# A Helical Minibinder on a Bacteroidota cAMP-Binding Domain

The surface covered by the binder was mostly helical, rich in nonpolar and aromatic side chains, and edged with charged ones. It belonged to the target, a cAMP-binding domain of the CRP and protein kinase A regulatory subunit family, from Bacteroidota. The binder was a 65-residue minibinder. Every structure and every outcome below was computed, not measured, and whether any of these designs truly binds is unknown.

Target sequence: MKELYDHICKFIDLNDAEFEAVASYFERVSLRKKDIIYRAGDKTLDHYFVINGCMHMYFINDRGAEQTIQFAIKDWWITDYLAFQHKTVSEFYIQAVEPSDVLRISGPKQEELLKRFPQMETYFRTIYQIAYGAALMRMKYIFDYSKEEIYFKFRDAFPDFVQSVPQYLVATFLGLSPEYVSKLRRKSTS

Starting binder sequence: MTLEEIRAEFESMTPDELVDEFLELLARVFNNITRESIKLFSAAFQVIQERIARGEMDEWFRRRR

Predicted structure:
């Protein structure tokens, strides 16, 4: 729980007693590699904070391939925000890429937490703004840049993600084949 | 710079410049979470949302459907 406290305190002021109450709304979940914490169509979609490891969100395309649309590493949140906000089922899967520990909170519990601790509204509003920014970034990268430019621009802007997330997931997130990204990396590491 | 000065700078930018700056601030938050980096990012987000509401970003989004 200290990981969440440290993260929240980068955004807002929250004392120890307040955080102990906030922490009581969360459940810690340990996941093995490839464990699925949310399956498309499940009735209960939660909001997840990554303590360690790597999580990704994906859909299965018409050819049966997994298409990653988002990932999260230590100190980042992940969920289908449209489905979470509207309390609907999601078409996406949320899965551990490697052994991971996460905290989860349900929509109703998050709403209750926000009523009890209004300062947490600023925290989650900022988290949602960041999620919007990530989606906007992906759109700009895919539509504005050449295939050769996309990988290197992402690597330069987000070095921790490139180091922490398996290369094939970075590739599919950016709309590139894993083989193509591997080729680009060999050219840059001469 | 004051928050008002920062927001005025964002308001003066073209849509392309503003999105580029916003994404730079996003990367800064991802790489180093501080009260300052969050403040700058959130200010840019607010200006983008206000300009979207005023229709000033329509062409930027239209090009990317």
């Amino acid at each position: 729980m200290k990981e969440l406290y440290d993260h929240i305190c980068k955004f807002i002021d929250l004392n120890d007693a307040e955080f102990e109450a906030v922490a009581s709304y969360f459940e810690r979940v340990s996941l093995r590699k490839k464990d699925i914490i949310y399956r498309a169509g499940d009735k209960t979609l939660d909001h997840y904070f990554v303590i360690n490891g790597c999580m990704h969100m994906y859909f299965i395309n018409d050819r049966g391939a997994e298409q990653t649309i988002q990932f999260a590493i230590k100190d980042w949140w992940i969920t289908d925000y449209l489905a979470f906000q509207h309390k609907t089922v999601s078409e996406f899967y949320i899965q551990a890429v490697e052994p991971s520990d996460v905290l989860r909170i349900s929509g109703p519990k998050q709403e209750e937490l926000l009523k009890r601790f209004p300062q947490m509204e600023t925290y989650f509003r900022t988290i949602y703004q960041i999620a919007y920014g990530a989606a906007l970034m992906r759109m700009k990268y895919i539509f504005d840049y050449s295939k050769e430019e996309i990988y290197f621009k992402f690597r330069d802007a987000f070095p921790d993600f490139v180091q922490s997330v398996p290369q094939y997931l970075v590739a599919t997130f950016l709309g590139l084949s894993p083989e193509y990204v591997s080729k680009l990396r060999r050219k840059s590491t001469s | 710079m004051t928050l008002e000065e920062i927001r005025a700078e964002f308001e003066s930018m073209t849509p392309d410049e503003l999105v580029d700056e916003f994404l730079e601030l996003l990367a800064r938050v991802f790489n180093n979470i501080t009260r300052e980096s969050i403040k700058l990012f959130s200010a840019a987000f607010q200006v983008i949302q206000e300009r979207i509401a005023r229709g000033e970003m329509d062409e930027w989004f239209r090009r990317r459907r």

In the starting model, binder helix 2 ran along target residues I130 to K140 and reached A157 and F158. Binder helix 3 covered F11, Q129 and Y132, while helix 4 and the C-terminus lay near M139, F143 and D144. Each variant was compared with the best design so far, called the parent sequence, and edits were carried forward only when the variant was predicted to be better.

## Position 19 and the Q129–Y132 patch

The first variant combined V19->F, V29->L, F45->Y and F61->L. It seems that this variant binds the target far less strongly than the parent sequence, by prediction, so the starting design was retained. In the parent, V19 and V29 on helix 2 made only light contacts, V19 with L136 and K140, V29 with W76 and I130. F45 on helix 3 lay against Q129 and Y132, and F61 on helix 4 against L136 and M139. The variant's model was too uncertain to show what replaced these contacts, and the loss could not be assigned to any one edit.

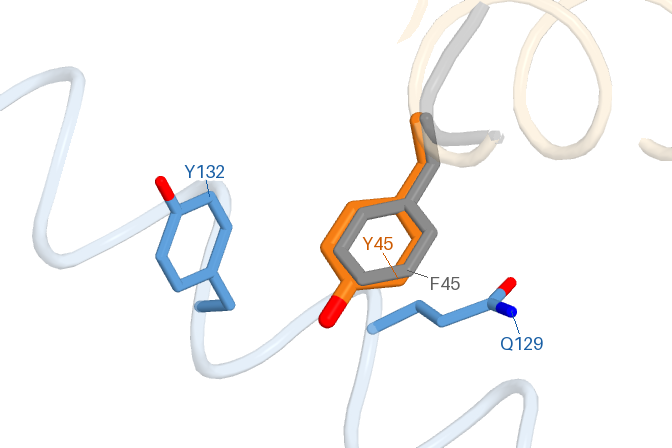
The F45->Y edit, laid onto the earlier design's pose, with target residues Q129 and Y132; the old side chain is gray, the new one orange and the target blue. Only one of the repeated predictions is pictured each time, with dashes for its possible hydrogen bonds; a bond that most other predictions lack is treated as absent in the text.

The next variant carried V19->K alone. For the binder in complex with the target, this was predicted to be a strongly affinity-reducing change, and V19 stayed. Valine had touched L136 and K140 lightly; no dependable pose was available for lysine. A charged side chain probably suited the nonpolar L136 poorly, although the slight original contact does not account for so large a loss.

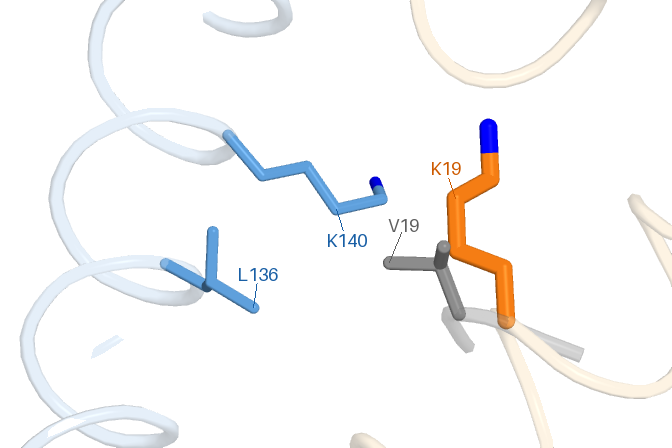
The V19->K edit on helix 2, with target residues L136 and K140.

F45->Y was then tested by itself. The edit was predicted to be favorable for binding, and Y45 was carried forward into the parent sequence. Tyrosine kept the contacts with Q129 and Y132, and F22 of the binder gained a contact with Y132. The added hydroxyl may have suited this partly polar patch while the aromatic ring was preserved.

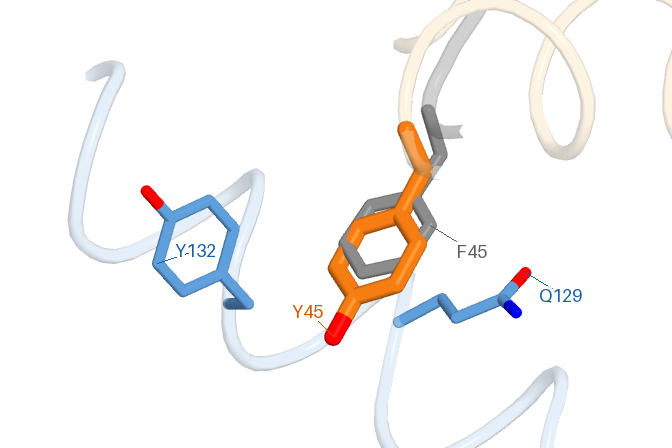
The F45->Y edit on helix 3, with target residues Q129 and Y132.

S42->N followed, also on helix 3. It seems that the variant binds the target about as strongly as the parent sequence, on the computed ranking, and S42 was kept. Both side chains hydrogen-bonded to Q129, although F22 lost its contact with Y132. The shared polar character of serine and asparagine plausibly explains the small effect.

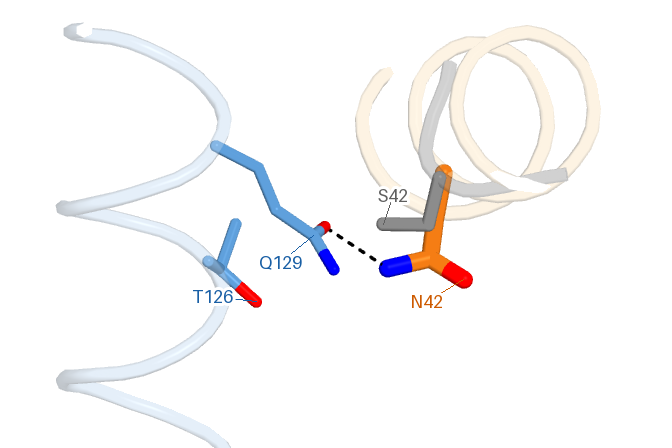
The S42->N edit, with target residues T126 and Q129.

## Outer contacts at F11, L136 and D144

A set of four edits came next: A27->I, I33->V, F61->Y and R64->K. For the binder in complex with the target, the set was predicted to be strongly affinity-reducing, and none of it was kept. I27 still met A157 and F158 and added M137, and V33 still met K10 and F11. Y61, however, lost steady contact with L136 and M139. K64 kept the salt bridge to D144, with K140's like charge still nearby, but no longer touched M139 and F143. Elsewhere, L26 gained M137, W60 lost K140, and R35 lost its hydrogen bond to the backbone of F11. Weaker nonpolar contact around helix 4 may have contributed, but the edits were not separated.

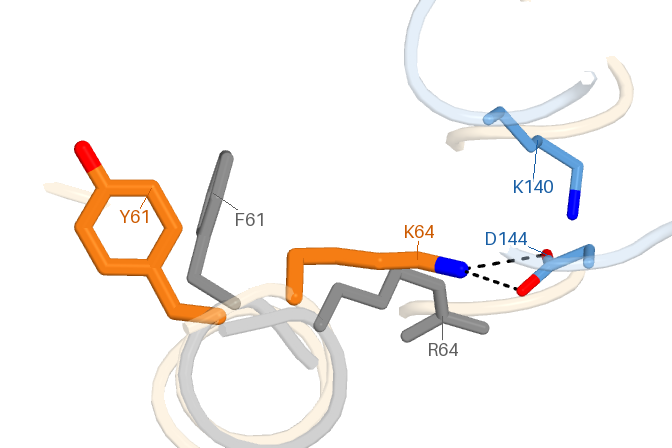
The R64->K and F61->Y edits, with the old binder laid onto the new pose and target residues K140 and D144.

The following variant held R35->M, I52->Y, R64->W and R65->L. This combination was predicted to be strongly unfavorable for binding, and the parent was unchanged. R35, on helix 3, had hydrogen-bonded to the backbone of C9, K10, F11 and I12 and formed a salt bridge with D13. R64 had paired with D144 and lain against M139 and F143, while I52 and R65 only grazed Y132 and F143. The new pose was unreliable. Methionine cannot replace arginine's charge, a likely part of the loss, though three other edits accompanied it.

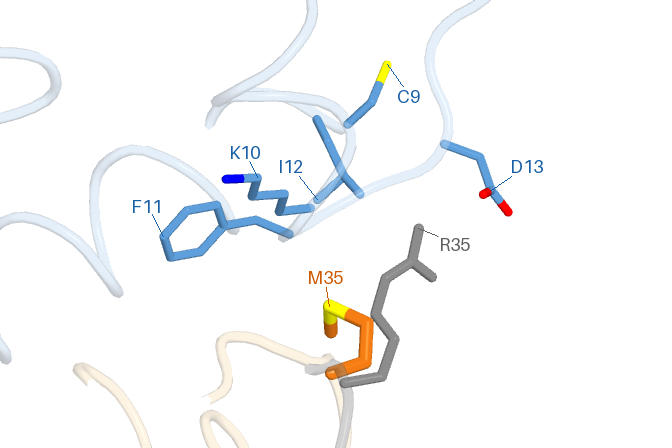
The R35->M edit, laid onto the earlier design's pose, with target residues C9, K10, F11, I12 and D13.

V19->S returned to helix 2 as a single edit. It seems that this variant binds the target far less strongly than the parent sequence, again by prediction, so valine remained. V19 had rested against L136, and the serine variant gave no trustworthy model. Serine is smaller and more polar, and so probably a poorer partner for leucine; lysine, also polar, had fared similarly here.

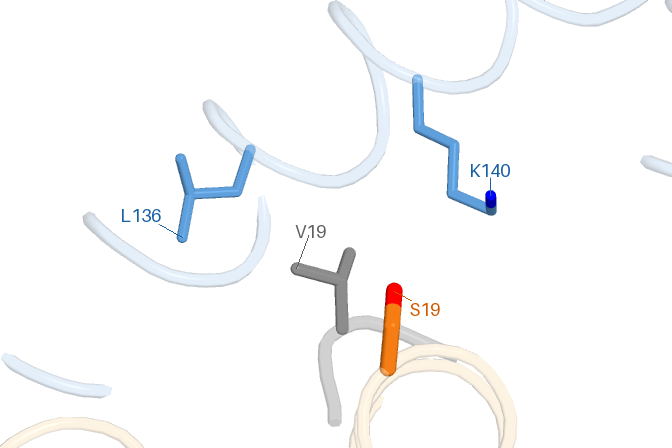
The V19->S edit, with target residues L136 and K140.

## W76, F11 and K140

F30->Y on helix 2 was paired with I52->E on helix 3. For the binder in complex with the target, the pair was predicted to be an affinity-enhancing change, and both edits entered the parent sequence. Y30 kept the contacts with W76, I130 and F158, and E52 stayed only lightly against Y132. Nearby, Q49 gained a hydrogen bond to Y132, which may have helped. The contacts at the edited positions barely changed, so they do not show which edit mattered.

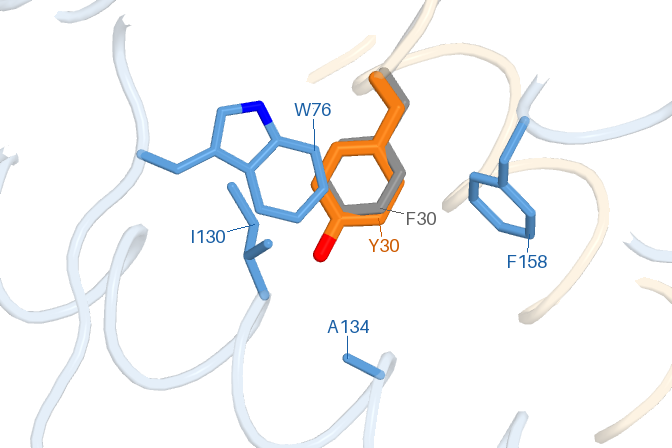
The F30->Y edit, with target residues W76, I130, A134 and F158.

L23->I was tried alone. The edit was predicted to be neutral for binding, and L23 stayed. Either residue lay against M137 and K140 of the target. The two side chains are alike in size and nonpolar character, which fits the result.

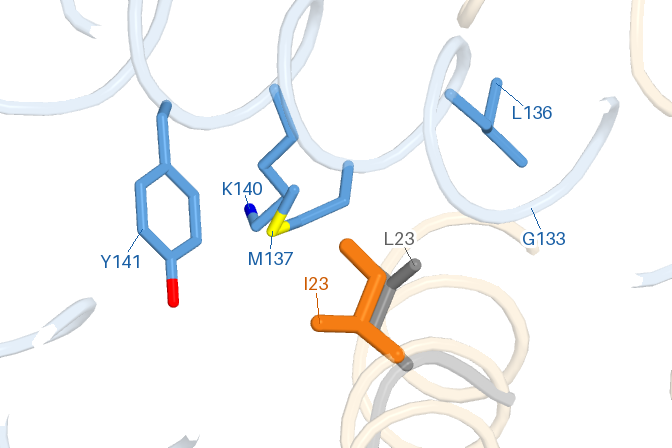
The L23->I edit on helix 2, with target residues G133, L136, M137, K140 and Y141.

The next variant joined I33->L, in the loop between helices 2 and 3, with S42->N. It seems that it binds the target about as strongly as the parent sequence, according to the prediction, and neither edit was kept. L33 held K10 and F11 and added H7, and V29 gained I130. Against this, N42 exchanged the hydrogen bond to Q129 for light contact with T126 and Q129, and Q49 lost its bond to Y132. These gains and losses may have offset one another.

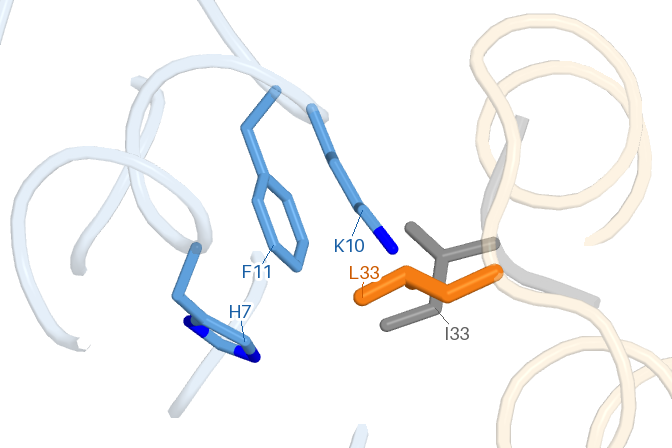
The I33->L edit, with target residues H7, K10 and F11.

A27->F, I33->L, Y45->I and F61->Y were then combined. For the binder in complex with the target, this was predicted to be a strongly affinity-reducing change, and the parent stood. F27 kept A157 and F158 and added M137; L33 kept K10 and F11; I45 kept Q129 and Y132. Y61 kept L136 and M139 and gained a hydrogen bond to Y132. V29 gained I130, and E52 a hydrogen bond to Y132, while F22 and Q49 lost their contacts with Y132. So much contact survived that the contacts do not explain the size of the loss.

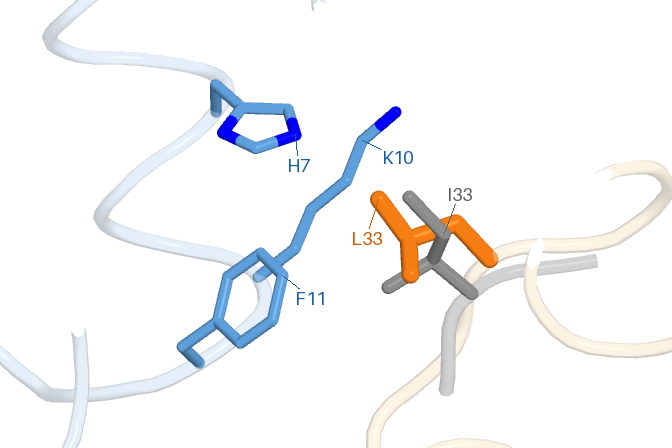
The I33->L edit in the four-edit variant, with target residues H7, K10 and F11.

## The face of helix 2 over G133 and M137

F22->Y was a single edit at the middle of helix 2. It was predicted to be unfavorable for binding, by a clear margin, and F22 was retained. Tyrosine kept the contacts with Y132, G133 and L136 and added a hydrogen bond to the backbone of Q129. The cost of placing a polar hydroxyl in a largely nonpolar contact may have outweighed that bond.

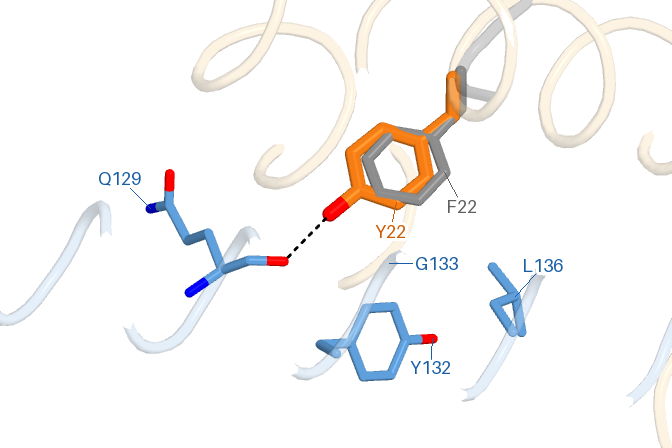
The F22->Y edit, with target residues Q129, Y132, G133 and L136.

L23->I was next combined with S42->N. It seems that the variant binds the target about as strongly as the parent sequence, as modeled, so both original residues stayed. I23 still met M137 and K140. N42 lost the hydrogen bond to Q129, touching it and T126 only lightly, and Q49 lost its bond to Y132. The conservative nature of both edits probably kept their effect small.

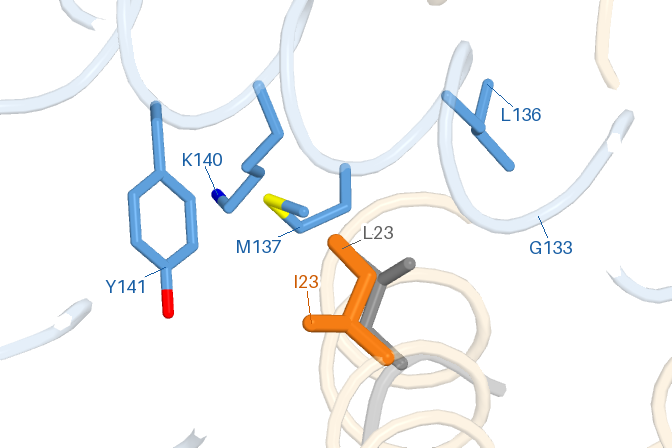
The L23->I edit in the paired variant, with target residues G133, L136, M137, K140 and Y141.

A further variant carried L23->I, I33->L, Q49->M and R65->Q. For the binder in complex with the target, the set was predicted to be affinity-enhancing, and all four edits were carried forward. I23 kept M137 and K140, and L33 kept K10 and F11 while adding W76. M49 exchanged a hydrogen bond to Y132 for nonpolar contact with the same residue, and Q65 stayed at the margin near F143. L26 gained F158 and V29 gained I130. The broader nonpolar contact is a plausible source of the gain, but no single edit can claim it; L23->I alone had been neutral in the previous parent.

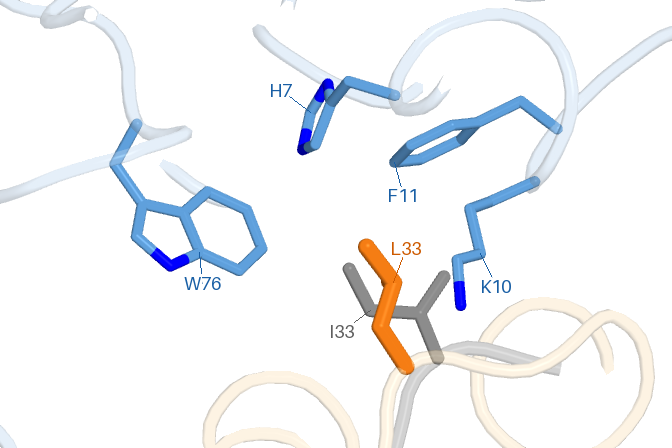
The I33->L edit in the four-edit variant, with target residues H7, K10, F11 and W76.

## Helices 2 and 3 across the center

I23->F, Y45->H, M49->Q and Q65->R were introduced together. The set was predicted to be strongly unfavorable for binding, and the parent was kept. F23 held M137 and K140 and added L136, but H45 kept only Q129, and neither Q49 nor R65 made steady contact. F22 lost Y132 and L136, and L26 exchanged F158 for M137. Y30 gained A134 and I38 gained K10. The thinner contact around Y132 may have contributed to the loss.

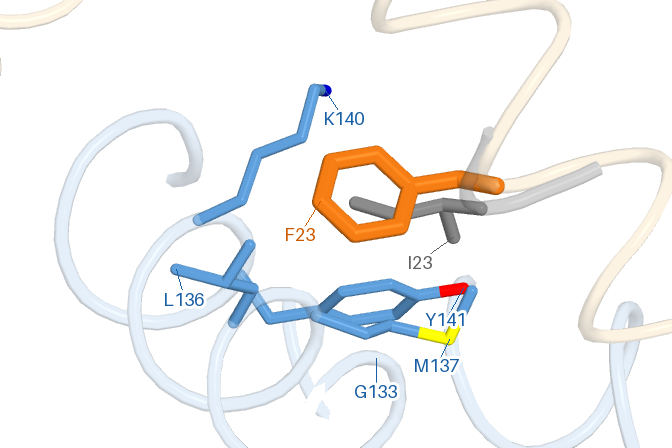
The I23->F edit, with target residues G133, L136, M137, K140 and Y141.

A27->S and Y30->E changed two neighboring parts of helix 2. It seems that this variant binds the target far less strongly than the parent sequence, by computation, and neither edit was adopted. A27 had met A157 and F158, and Y30 had met W76, I130, F158 and F161; the variant's own pose could not be relied on. Glutamate brings charge and no ring to an aromatic setting, a probable liability, though the share due to A27->S is unknown.

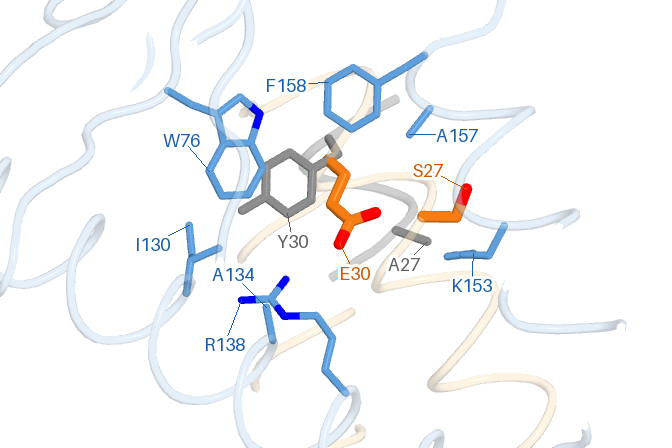
The Y30->E and A27->S edits, with target residues including W76, I130, A157 and F158.

I38->P, Y45->P, I48->V and E52->M all fell on helix 3. For the binder in complex with the target, they were together predicted to be strongly affinity-reducing, and the parent stayed as it was. I38 had touched F11, Y45 had covered Q129 and Y132, and I48 and E52 had brushed Y132. No usable contacts emerged from the new model. Proline commonly disrupts helices, so the two prolines are likely contributors.

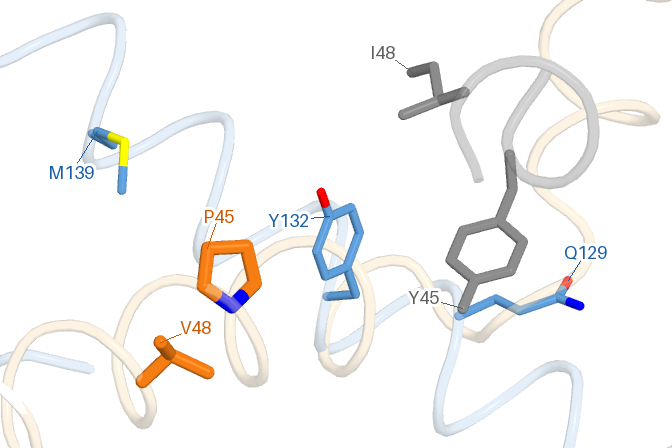
The Y45->P and I48->V edits, laid onto the earlier design's pose, with target residues Q129, Y132 and M139.

I38->W was paired with Y45->Q, again on helix 3. The pair was predicted to be strongly unfavorable for binding, and I38 and Y45 remained. They had met F11 and the Q129–Y132 patch respectively, and the variant's pose was too doubtful to compare. Loss of the aromatic ring at 45 may have contributed, but the tryptophan was not tested apart from it.

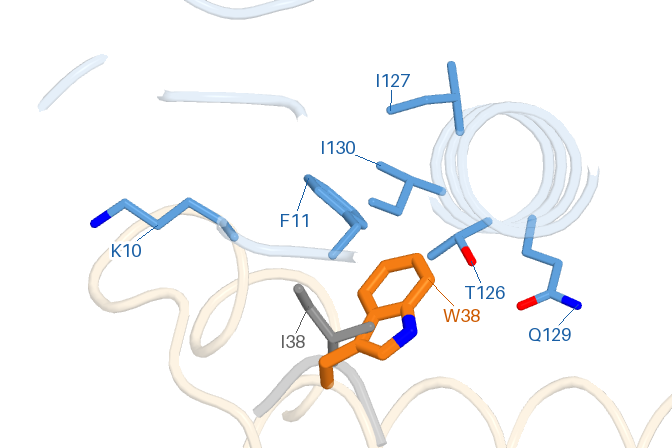
The I38->W edit, laid onto the earlier design's pose, with target residues including K10, F11, Q129 and I130.

## The final interface and what the target wants

The best design overall was the parent that carried F45->Y, F30->Y, I52->E, L23->I, I33->L, Q49->M and R65->Q. It was predicted to bind far more strongly than the starting sequence.

Final binder sequence: MTLEEIRAEFESMTPDELVDEFIELLARVYNNLTRESIKLFSAAYQVIMEREARGEMDEWFRRRQ

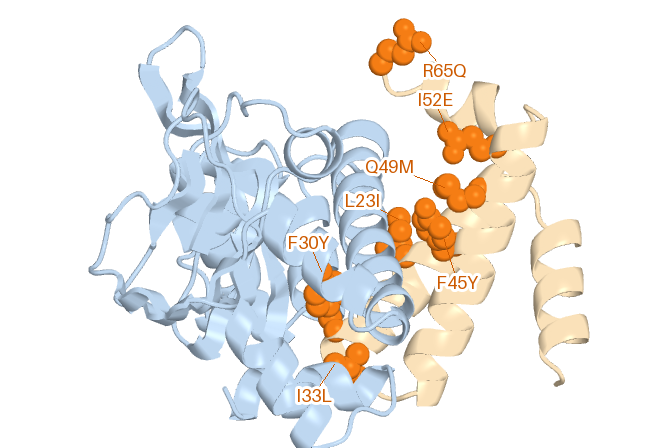
The whole final complex, with the target in pale blue, the binder in pale orange and the side chains that differ from the start as orange spheres.

The predictions favor a nonpolar helix 2 against this target. Valine at 19 was the firmest requirement near L136: lysine and serine each failed alone, and phenylalanine failed within a set. Phenylalanine at 22 was preferred to tyrosine over Y132, G133 and L136. Position 23, beside M137 and K140, accepted leucine or isoleucine. Alanine at 27 is the cautious choice near A157 and F158, since every replacement occurred in a failing set.

An aromatic residue suited position 30, near W76 and F158; tyrosine appeared in an improved pair, whereas glutamate appeared in a failing one. Leucine at 33 was compatible with the best design, but its own benefit was never isolated. At 45, tyrosine over Q129 and Y132 was the clearest single gain, and isoleucine, histidine, proline and glutamine there all came in failing sets. Serine and asparagine were nearly interchangeable at 42.

At the edges, the models favor keeping R35 for the C9–D13 segment and R64 for D144, with F61 against L136 and M139, although none of these was tested alone. The main things to avoid are polar or charged residues at 19 and a hydroxyl at 22. Prolines within helix 3 and a charge at 30 are also best avoided, with less certainty because other edits accompanied them.